Nanobody substitutions at the surface of an HxlR family regulator

Target, an HxlR family transcriptional regulator from Bacteroidota: MKELKSSCPINQYLEVFGDKWTLLIIRDIMFDGKRYFNEIRESDEKIASNILTDRLNKLEESGIVIKTKDAKHKQKNIYTLTQTGINLMPIMIAMSLWSLNHRKVSEKDRAHVSELVKGGKELQDKMSAVLLKEYEAISKK

Starting nanobody: QLQLVESGGGLVQAGGSMRLSCAASRNTENIWVGWHRQAPGKQRELVAKIYLDRTNYADSVKGRFTISRDNTKNTVYLQMNSLKVEDTAVYYCAAGPWSSSWDYWGQGTQVTVSS

Here is the predicted structure of the unmutated complex.
Amino acid sequence: MKELKSSCPINQYLEVFGDKWTLLIIRDIMFDGKRYFNEIRESDEKIASNILTDRLNKLEESGIVIKTKDAKHKQKNIYTLTQTGINLMPIMIAMSLWSLNHRKVSEKDRAHVSELVKGGKELQDKMSAVLLKEYEAISKK
Amino acid sequence: QLQLVESGGGLVQAGGSMRLSCAASRNTENIWVGWHRQAPGKQRELVAKIYLDRTNYADSVKGRFTISRDNTKNTVYLQMNSLKVEDTAVYYCAAGPWSSSWDYWGQGTQVTVSS
């Protein structure tokens, strides 16, 4: 049984996402089209395999990610976001915008985040719909 | 790993049309897919790219080339009309995140435009 420090909504969030890696994994799946363990491991931050394994397991246990066998490659798993995971999209964008305003961000990354913000709710809804359609297709066996 | 396979290349007369296909091993709607080309002795150049309903084209092909996708087949197309000898190149399908970073590449398909 998992015990919480408090019921505070911010603390509830930190119990799931309060480390350096978990939201980067979400970024890779949500925005970068990554679905396989090795794709996520090869991201710029170079997350160690044992950490990636642990964080993916916790995301699955929390109902944010689902792991399914690849029908074409039975030794590989596909990781996709559930609706609960997709609902993080506005938070991920807001967090990125904060970084544009308060931290050093490369021109490439600034352009990327600016495009997401400029697209607004209409873009977010289209991206969310594609992610949900993918989840529904994979989880329906 | 995402796999990309091009098809549809070949020989075509100037003024003609040709459609290239890029079949992906999974859905690519949430990632950039782009067609690049490399003529003999030239650097590889981006020709067209697509993300969701957003497209972008090199100036040299605007009005003649159209990038599109069929999500039911996980396939991105490049329709090439009014072909010129200068369009002769190996055409590559590539995919990557929201930047100009192209992490996945196909093997390429030859397009030859004869006068």
């Amino acid at each position: 049984m998992k015990e919480l420090k408090s019921s505070c909504p911010i603390n509830q969030y930190l119990e799931v996402f309060g480390d350096k890696w978990t939201l980067l994994i979400i970024r890779d799946i949500m925005f970068d089209g990554k679905r396989y363990f090795n794709e996520i491991r090869e991201s710029d931050e170079k997350i160690a395999s044992n950490i990636l394994t642990d964080r993916l397991n916790k995301l699955e246990e929390s109902g944010i990610v689902i792991k399914t066998k690849d029908a074409k490659h039975k030794q590989k798993n596909i990781y996709t976001l559930t609706q609960t995971g997709i609902n993080l999209m506005p938070i991920m964008i807001a967090m990125s915008l904060w970084s544009l305003n308060h931290r050093k961000v490369s021109e490439k990354d600034r352009a990327h985040v600016s495009e997401l913000v400029k697209g607004g709710k209409e873009l977010q809804d289209k991206m969310s719909a594609v992610l949900l359609k993918e989840y529904e297709a994979i989880s329906k066996k | 790993q995402l796999q990309l396979v091009e098809s549809g290349g070949g020989l075509v007369q100037a003024g003609g049309s040709m459609r290239l296909s890029c079949a992906a091993s999974r859905n690519t709607e949430n990632i950039w897919v782009g067609w690049h080309r490399q003529a003999p002795g030239k650097q590889r150049e981006l020709v067209a790219k697509i993300y969701l309903d957003r497209t972008n084209y090199a100036d040299s092909v605007k009005g003649r080339f159209t990038i599109s996708r069929d999500n039911t087949k996980n396939t991105v197309y490049l329709q090439m009309n009014s072909l010129k000898v200068e369009d002769t190149a190996v055409y590559y399908c590539a995919a990557g995140p929201w930047s100009s970073s192209w992490d996945y590449w196909g093997q390429g398909t030859q397009v030859t435009v004869s006068s």

The site is largely helical. One part centres on target D32, G33, R35 and E39, and the other places hydrophobic L116, L123, M127 and V130 among H112, E115 and K126. Numbering is sequential along each chain, with no antibody scheme. All structures and binding effects described here are computed, not measured. Each variant is made from the baseline, the best design so far.

The first variant changes I to L at position 31 and W to H at 32 in CDR1, and L to I at 52 in CDR2. Binder I31 rests on target D32, W32 grazes target E115, and L52 brushes target L123, M127 and V130. The modelled interface improves, and this becomes the baseline. I52 packs against target K126, while L31 and H32 touch only lightly. Binder E29, W98 and S99 gain polar bonds, suggesting a better overall fit that cannot be credited to one substitution.

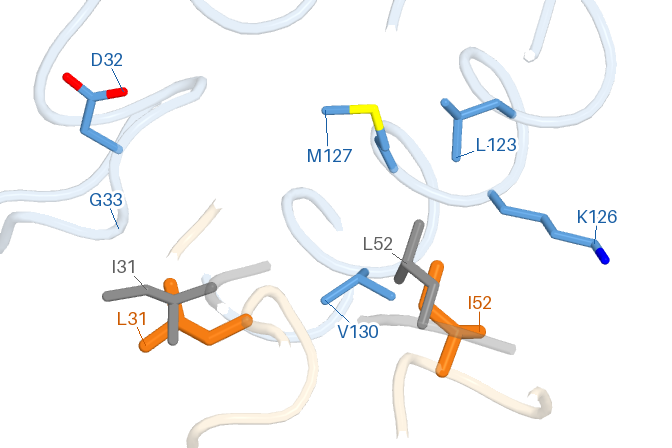
L to I at 52 and I to L at 31 near target D32, K126 and M127, with old side chains gray, new ones orange and the target blue. Here and below, any dashes link polar atoms that lie close in one sampled model; the discussion ignores those that don't recur across predictions.

Next comes E to D at position 29 in CDR1, where the glutamate lies against target V130 and pairs with target K133. The substitution is predicted to be beneficial and is kept. D29 only grazes V130 and loses the salt bridge, so the contacts do not explain the gain.

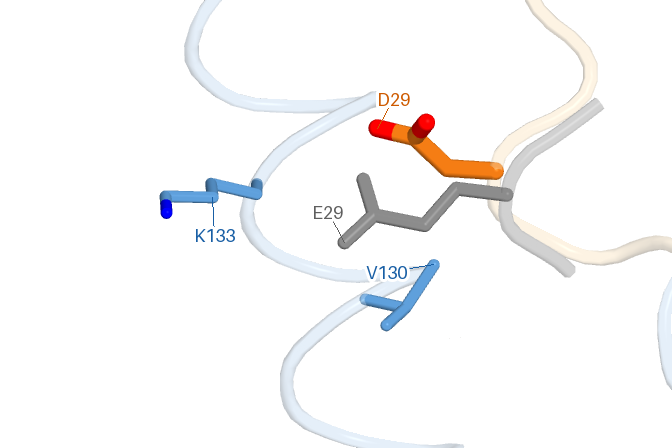
E to D at 29, with target V130 and K133.

Y to L at position 51 and I to T at 52 accompany W to S at 98 in CDR3. Y51 brushes target L123 and M127, and I52 contacts target K126, M127 and V130. W98 sits against target F31, H112 and L116, hydrogen bonding to D32 and H112. The modelled interface deteriorates sharply, leaving no reliable pose. Losing the large indole is a plausible cause, though it is not tested alone.

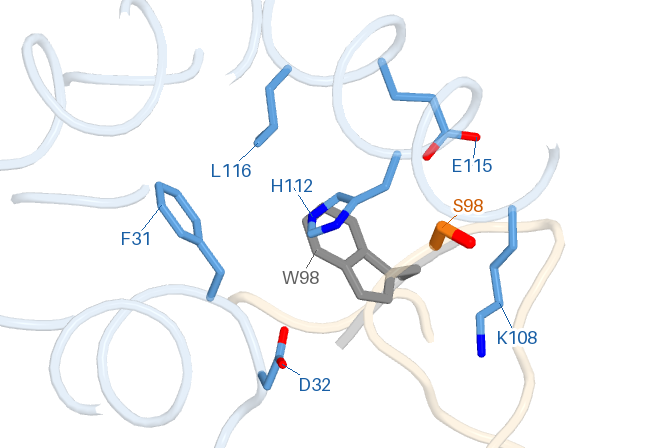
W to S at 98, with target F31, D32, H112 and L116.

S to G at position 100 alters a CDR3 residue with no steady target contact. It is predicted to be strongly deleterious, and the nanobody's placement becomes uncertain. Glycine may make the loop carrying binder W98 too flexible.

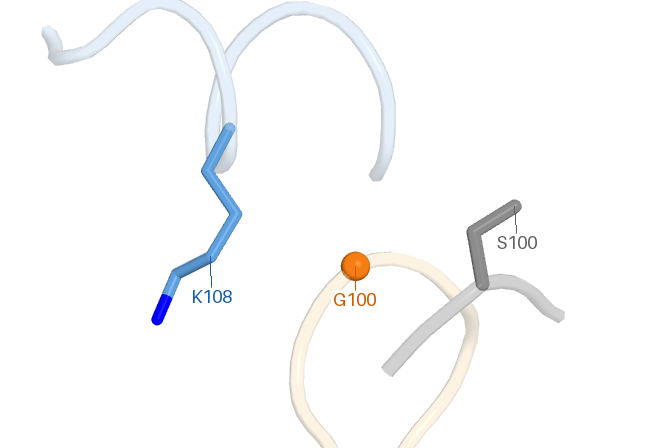
S to G at 100, with target K108.

Another variant combines N to S at position 30 in CDR1 with S to L at 99 and Y to E at 104 in CDR3. N30 skims target G33, R35 and V130, while S99 and Y104 hydrogen bond to target E115 and E39, respectively. The modelled interface deteriorates greatly. In a shifted pose, S30 bonds to target R35 and L99 meets target H112 and L116, but binder positions 2 and 104 lose their bonds to E39. Repulsion between E104 and that acidic residue may contribute.

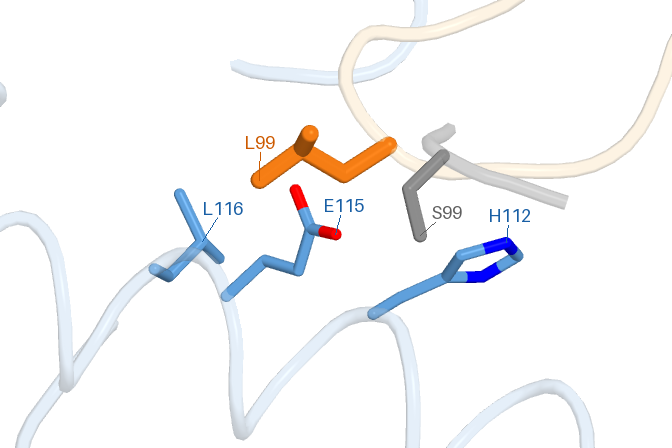
S to L at 99 near target H112, E115 and L116, with the old binder laid onto the new pose.

R to T at position 26 in CDR1 comes with N to Y at 30 and D to T at 53 in CDR2. R26 bonds to the target G33 backbone and lies along target R35 and Y36, N30 touches lightly, and D53 forms a salt bridge with target K126. The set is predicted to be highly deleterious. The nanobody docks differently, with T26 disengaged, Y30 on target V130 and T53 grazing target H112, perhaps because two polar anchors are gone.

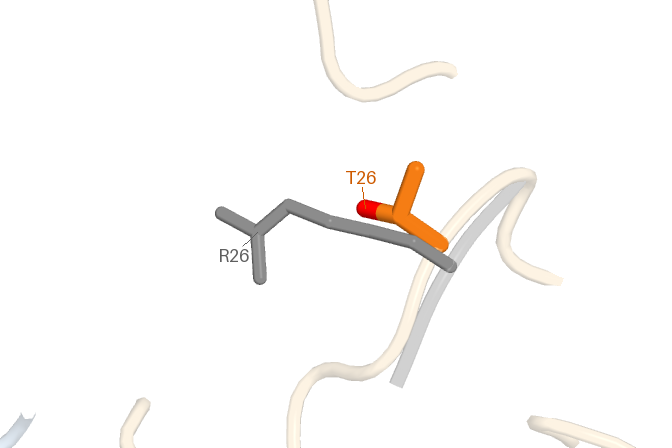
R to T at 26, with the old binder laid onto the new pose.

N to D at position 30, S to T at 99 and Y to R at 104 replace the lightly engaged asparagine and the partners of target E115 and E39. Together they are predicted to be neutral, and the baseline stays. D30 pairs with target R35 but nears target E134, T99 keeps the bonds to E115, and R104 only brushes E39. Gains and losses may cancel.

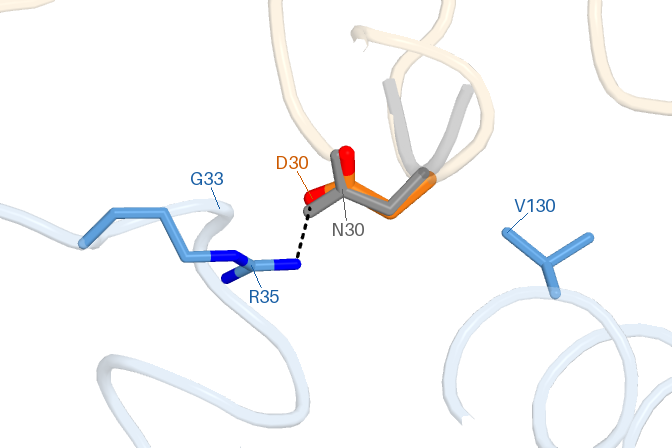
N to D at 30, with target G33, R35 and V130.

D to E at position 29 and N to D at 30 are joined by G to A at 96 in CDR3. The first two positions graze target V130, and G96 has no steady partner. The modelled interface deteriorates severely. D30 pairs with target K133 in a different pose, while E29 and A96 gain nothing. The added methyl might disturb CDR3, but the cause is unresolved.

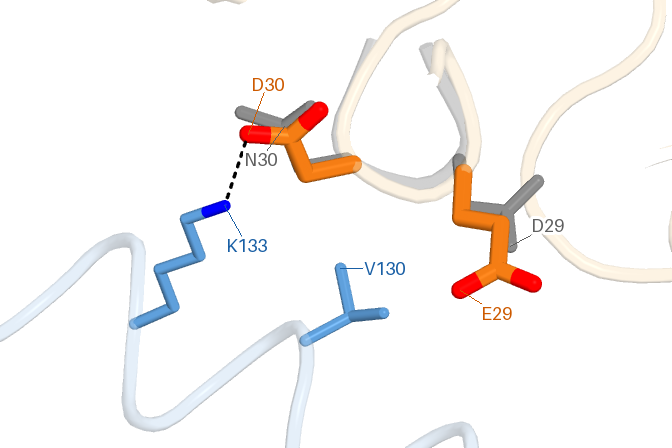
N to D at 30 and D to E at 29 near target V130 and K133, with the old binder laid onto the new pose.

The next variant has R to Y at position 26, N to S at 30 and I to N at 52. R26 and, more loosely, N30 meet target G33 and R35, while I52 lies on the target helix bearing M127. The predicted effect is strongly deleterious, with no dependable pose. Losing both the arginine's hydrogen bond and the isoleucine's nonpolar packing could account for this.

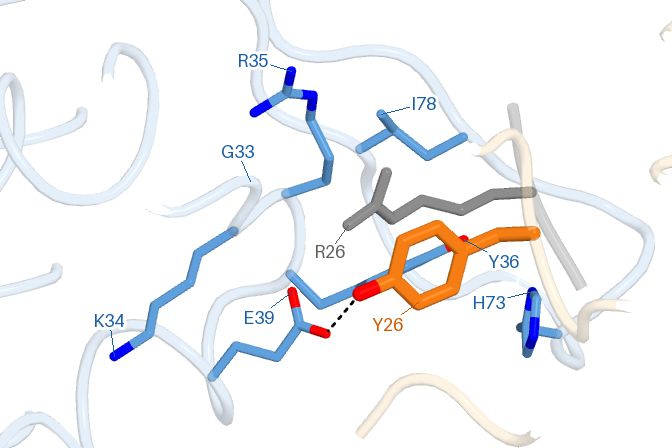
R to Y at 26, with target G33, R35, Y36 and E39.

S to T at position 99 is then tried alone, replacing a serine bonded to target E115 through backbone and side chain. The modelled interface deteriorates steeply, and no convincing pose emerges. Threonine's branch may strain the loop, but only in some contexts, since the neutral variant tolerates it.

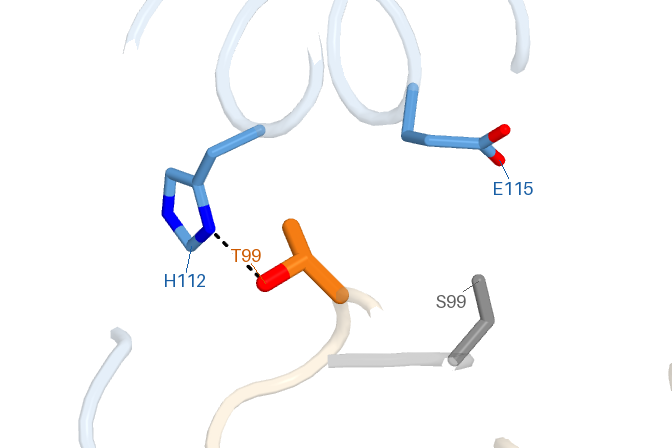
S to T at 99, with target H112 and E115.

R to G at position 26, N to P at 30 and I to T at 52 again alter contacts with the target's G33 loop and M127 helix. They are predicted to be severely deleterious. The binder cannot be placed reliably, possibly because glycine and proline reshape CDR1 as well as removing contacts.

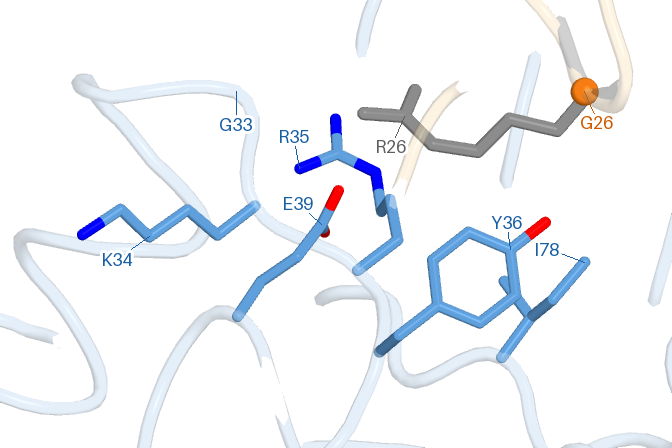
R to G at 26 near target G33, R35 and Y36, with the variant laid onto the earlier pose.

R to S at position 26 changes only the residue holding target G33, R35 and Y36. The modelled interface deteriorates drastically, with no trustworthy pose. Serine is probably too short to replace arginine's packing and hydrogen bond, consistent with the other substitutions here.

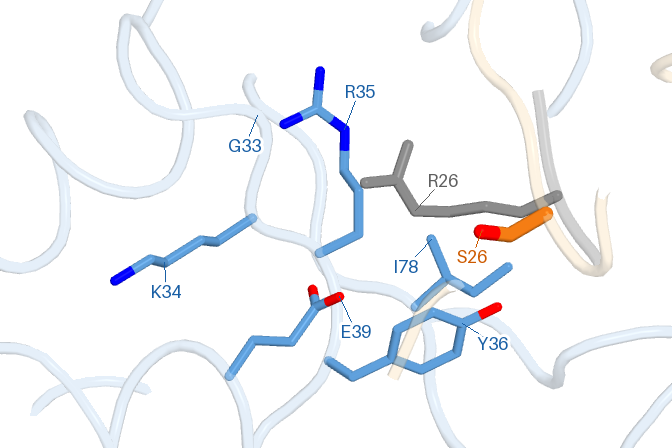
R to S at 26 near target G33, R35 and Y36, with the variant laid onto the earlier pose.

L to I at position 31, H to W at 32 and I to L at 52 restore the starting residues. L31 and H32 graze target G33 and E115, and I52 contacts target K126, M127 and V130. The reversal is predicted to be deleterious. I31 regains target D32, but L52 no longer packs against M127, and binder R26 slips off target R35 and Y36. This shift in pose may explain the decline.

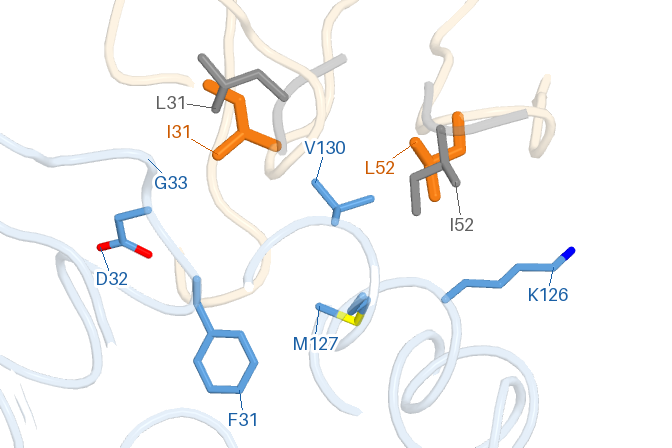
I to L at 52 and L to I at 31, with target D32, K126, M127 and V130.

D to W at position 53, P to M at 97 in CDR3 and Y to D at 104 replace partners of target K126, D32 and E39, respectively. The modelled interface deteriorates. In a different pose, W53 occupies the target patch around F31 and L116, M97 reaches target E134 and A137, and D104 is unengaged. The new tryptophan may compete with binder W98 for that patch.

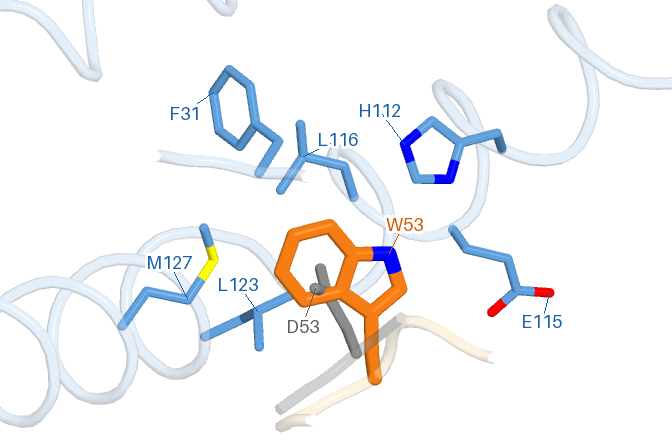
D to W at 53 near target F31, H112, L116 and M127, with the old binder laid onto the new pose.

Y to L at position 51 and S to T at 99 come with W to K at 102 in CDR3. Y51 skims target L123 and M127, S99 bonds to target E115, and W102 lacks a steady contact. The modelled interface improves, and all three are kept. The pose shifts, and T99 now hydrogen bonds to target R27 and D32, while binder N30 settles on target M127 and V130. L51 touches little and K102 nothing steadily, so one or both may help indirectly to accommodate threonine.

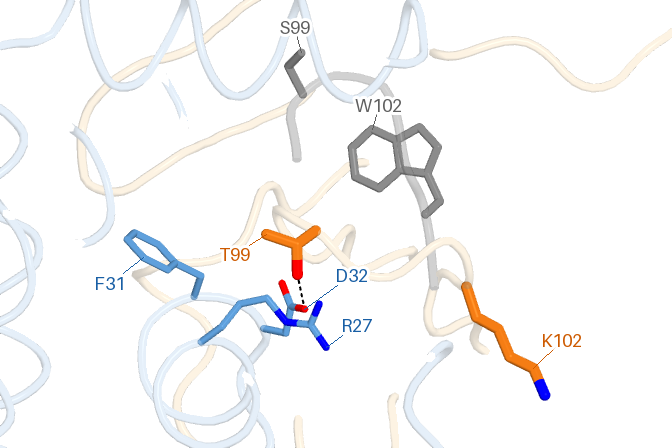
S to T at 99 and W to K at 102 near target R27, F31 and D32, with the old binder laid onto the new pose.

This last variant is the best overall, with a modelled interface greatly improved over the start. It carries the new residues D29, L31, H32, L51, I52, T99 and K102.

Final nanobody: QLQLVESGGGLVQAGGSMRLSCAASRNTDNLHVGWHRQAPGKQRELVAKILIDRTNYADSVKGRFTISRDNTKNTVYLQMNSLKVEDTAVYYCAAGPWTSSKDYWGQGTQVTVSS

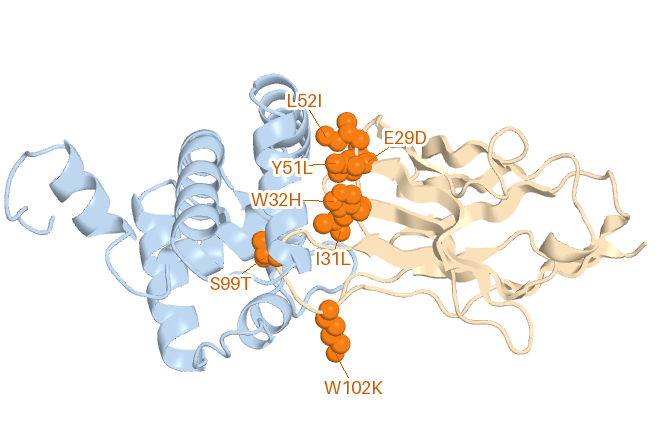
The final complex, with the target pale blue, the binder pale orange and substituted side chains as orange spheres.

The predictions favor a binder that holds both parts of the site. The clearest need is a long arginine at position 26, reaching target G33, R35 and E39. The contacts also support a large aromatic at 98 against target F31, H112 and L116, a hydrophobic residue at 52 on target M127, and an acid at 53 for target K126, although none is varied alone. Aspartate is preferred to glutamate at 29. Threonine at 99 engages target R27 and D32 when accompanied by binder L51 and K102, but is disfavored by itself. The predictions also argue against shortening binder R26, placing glycine at 100 and, less certainly, putting an acid at 104 near target E39.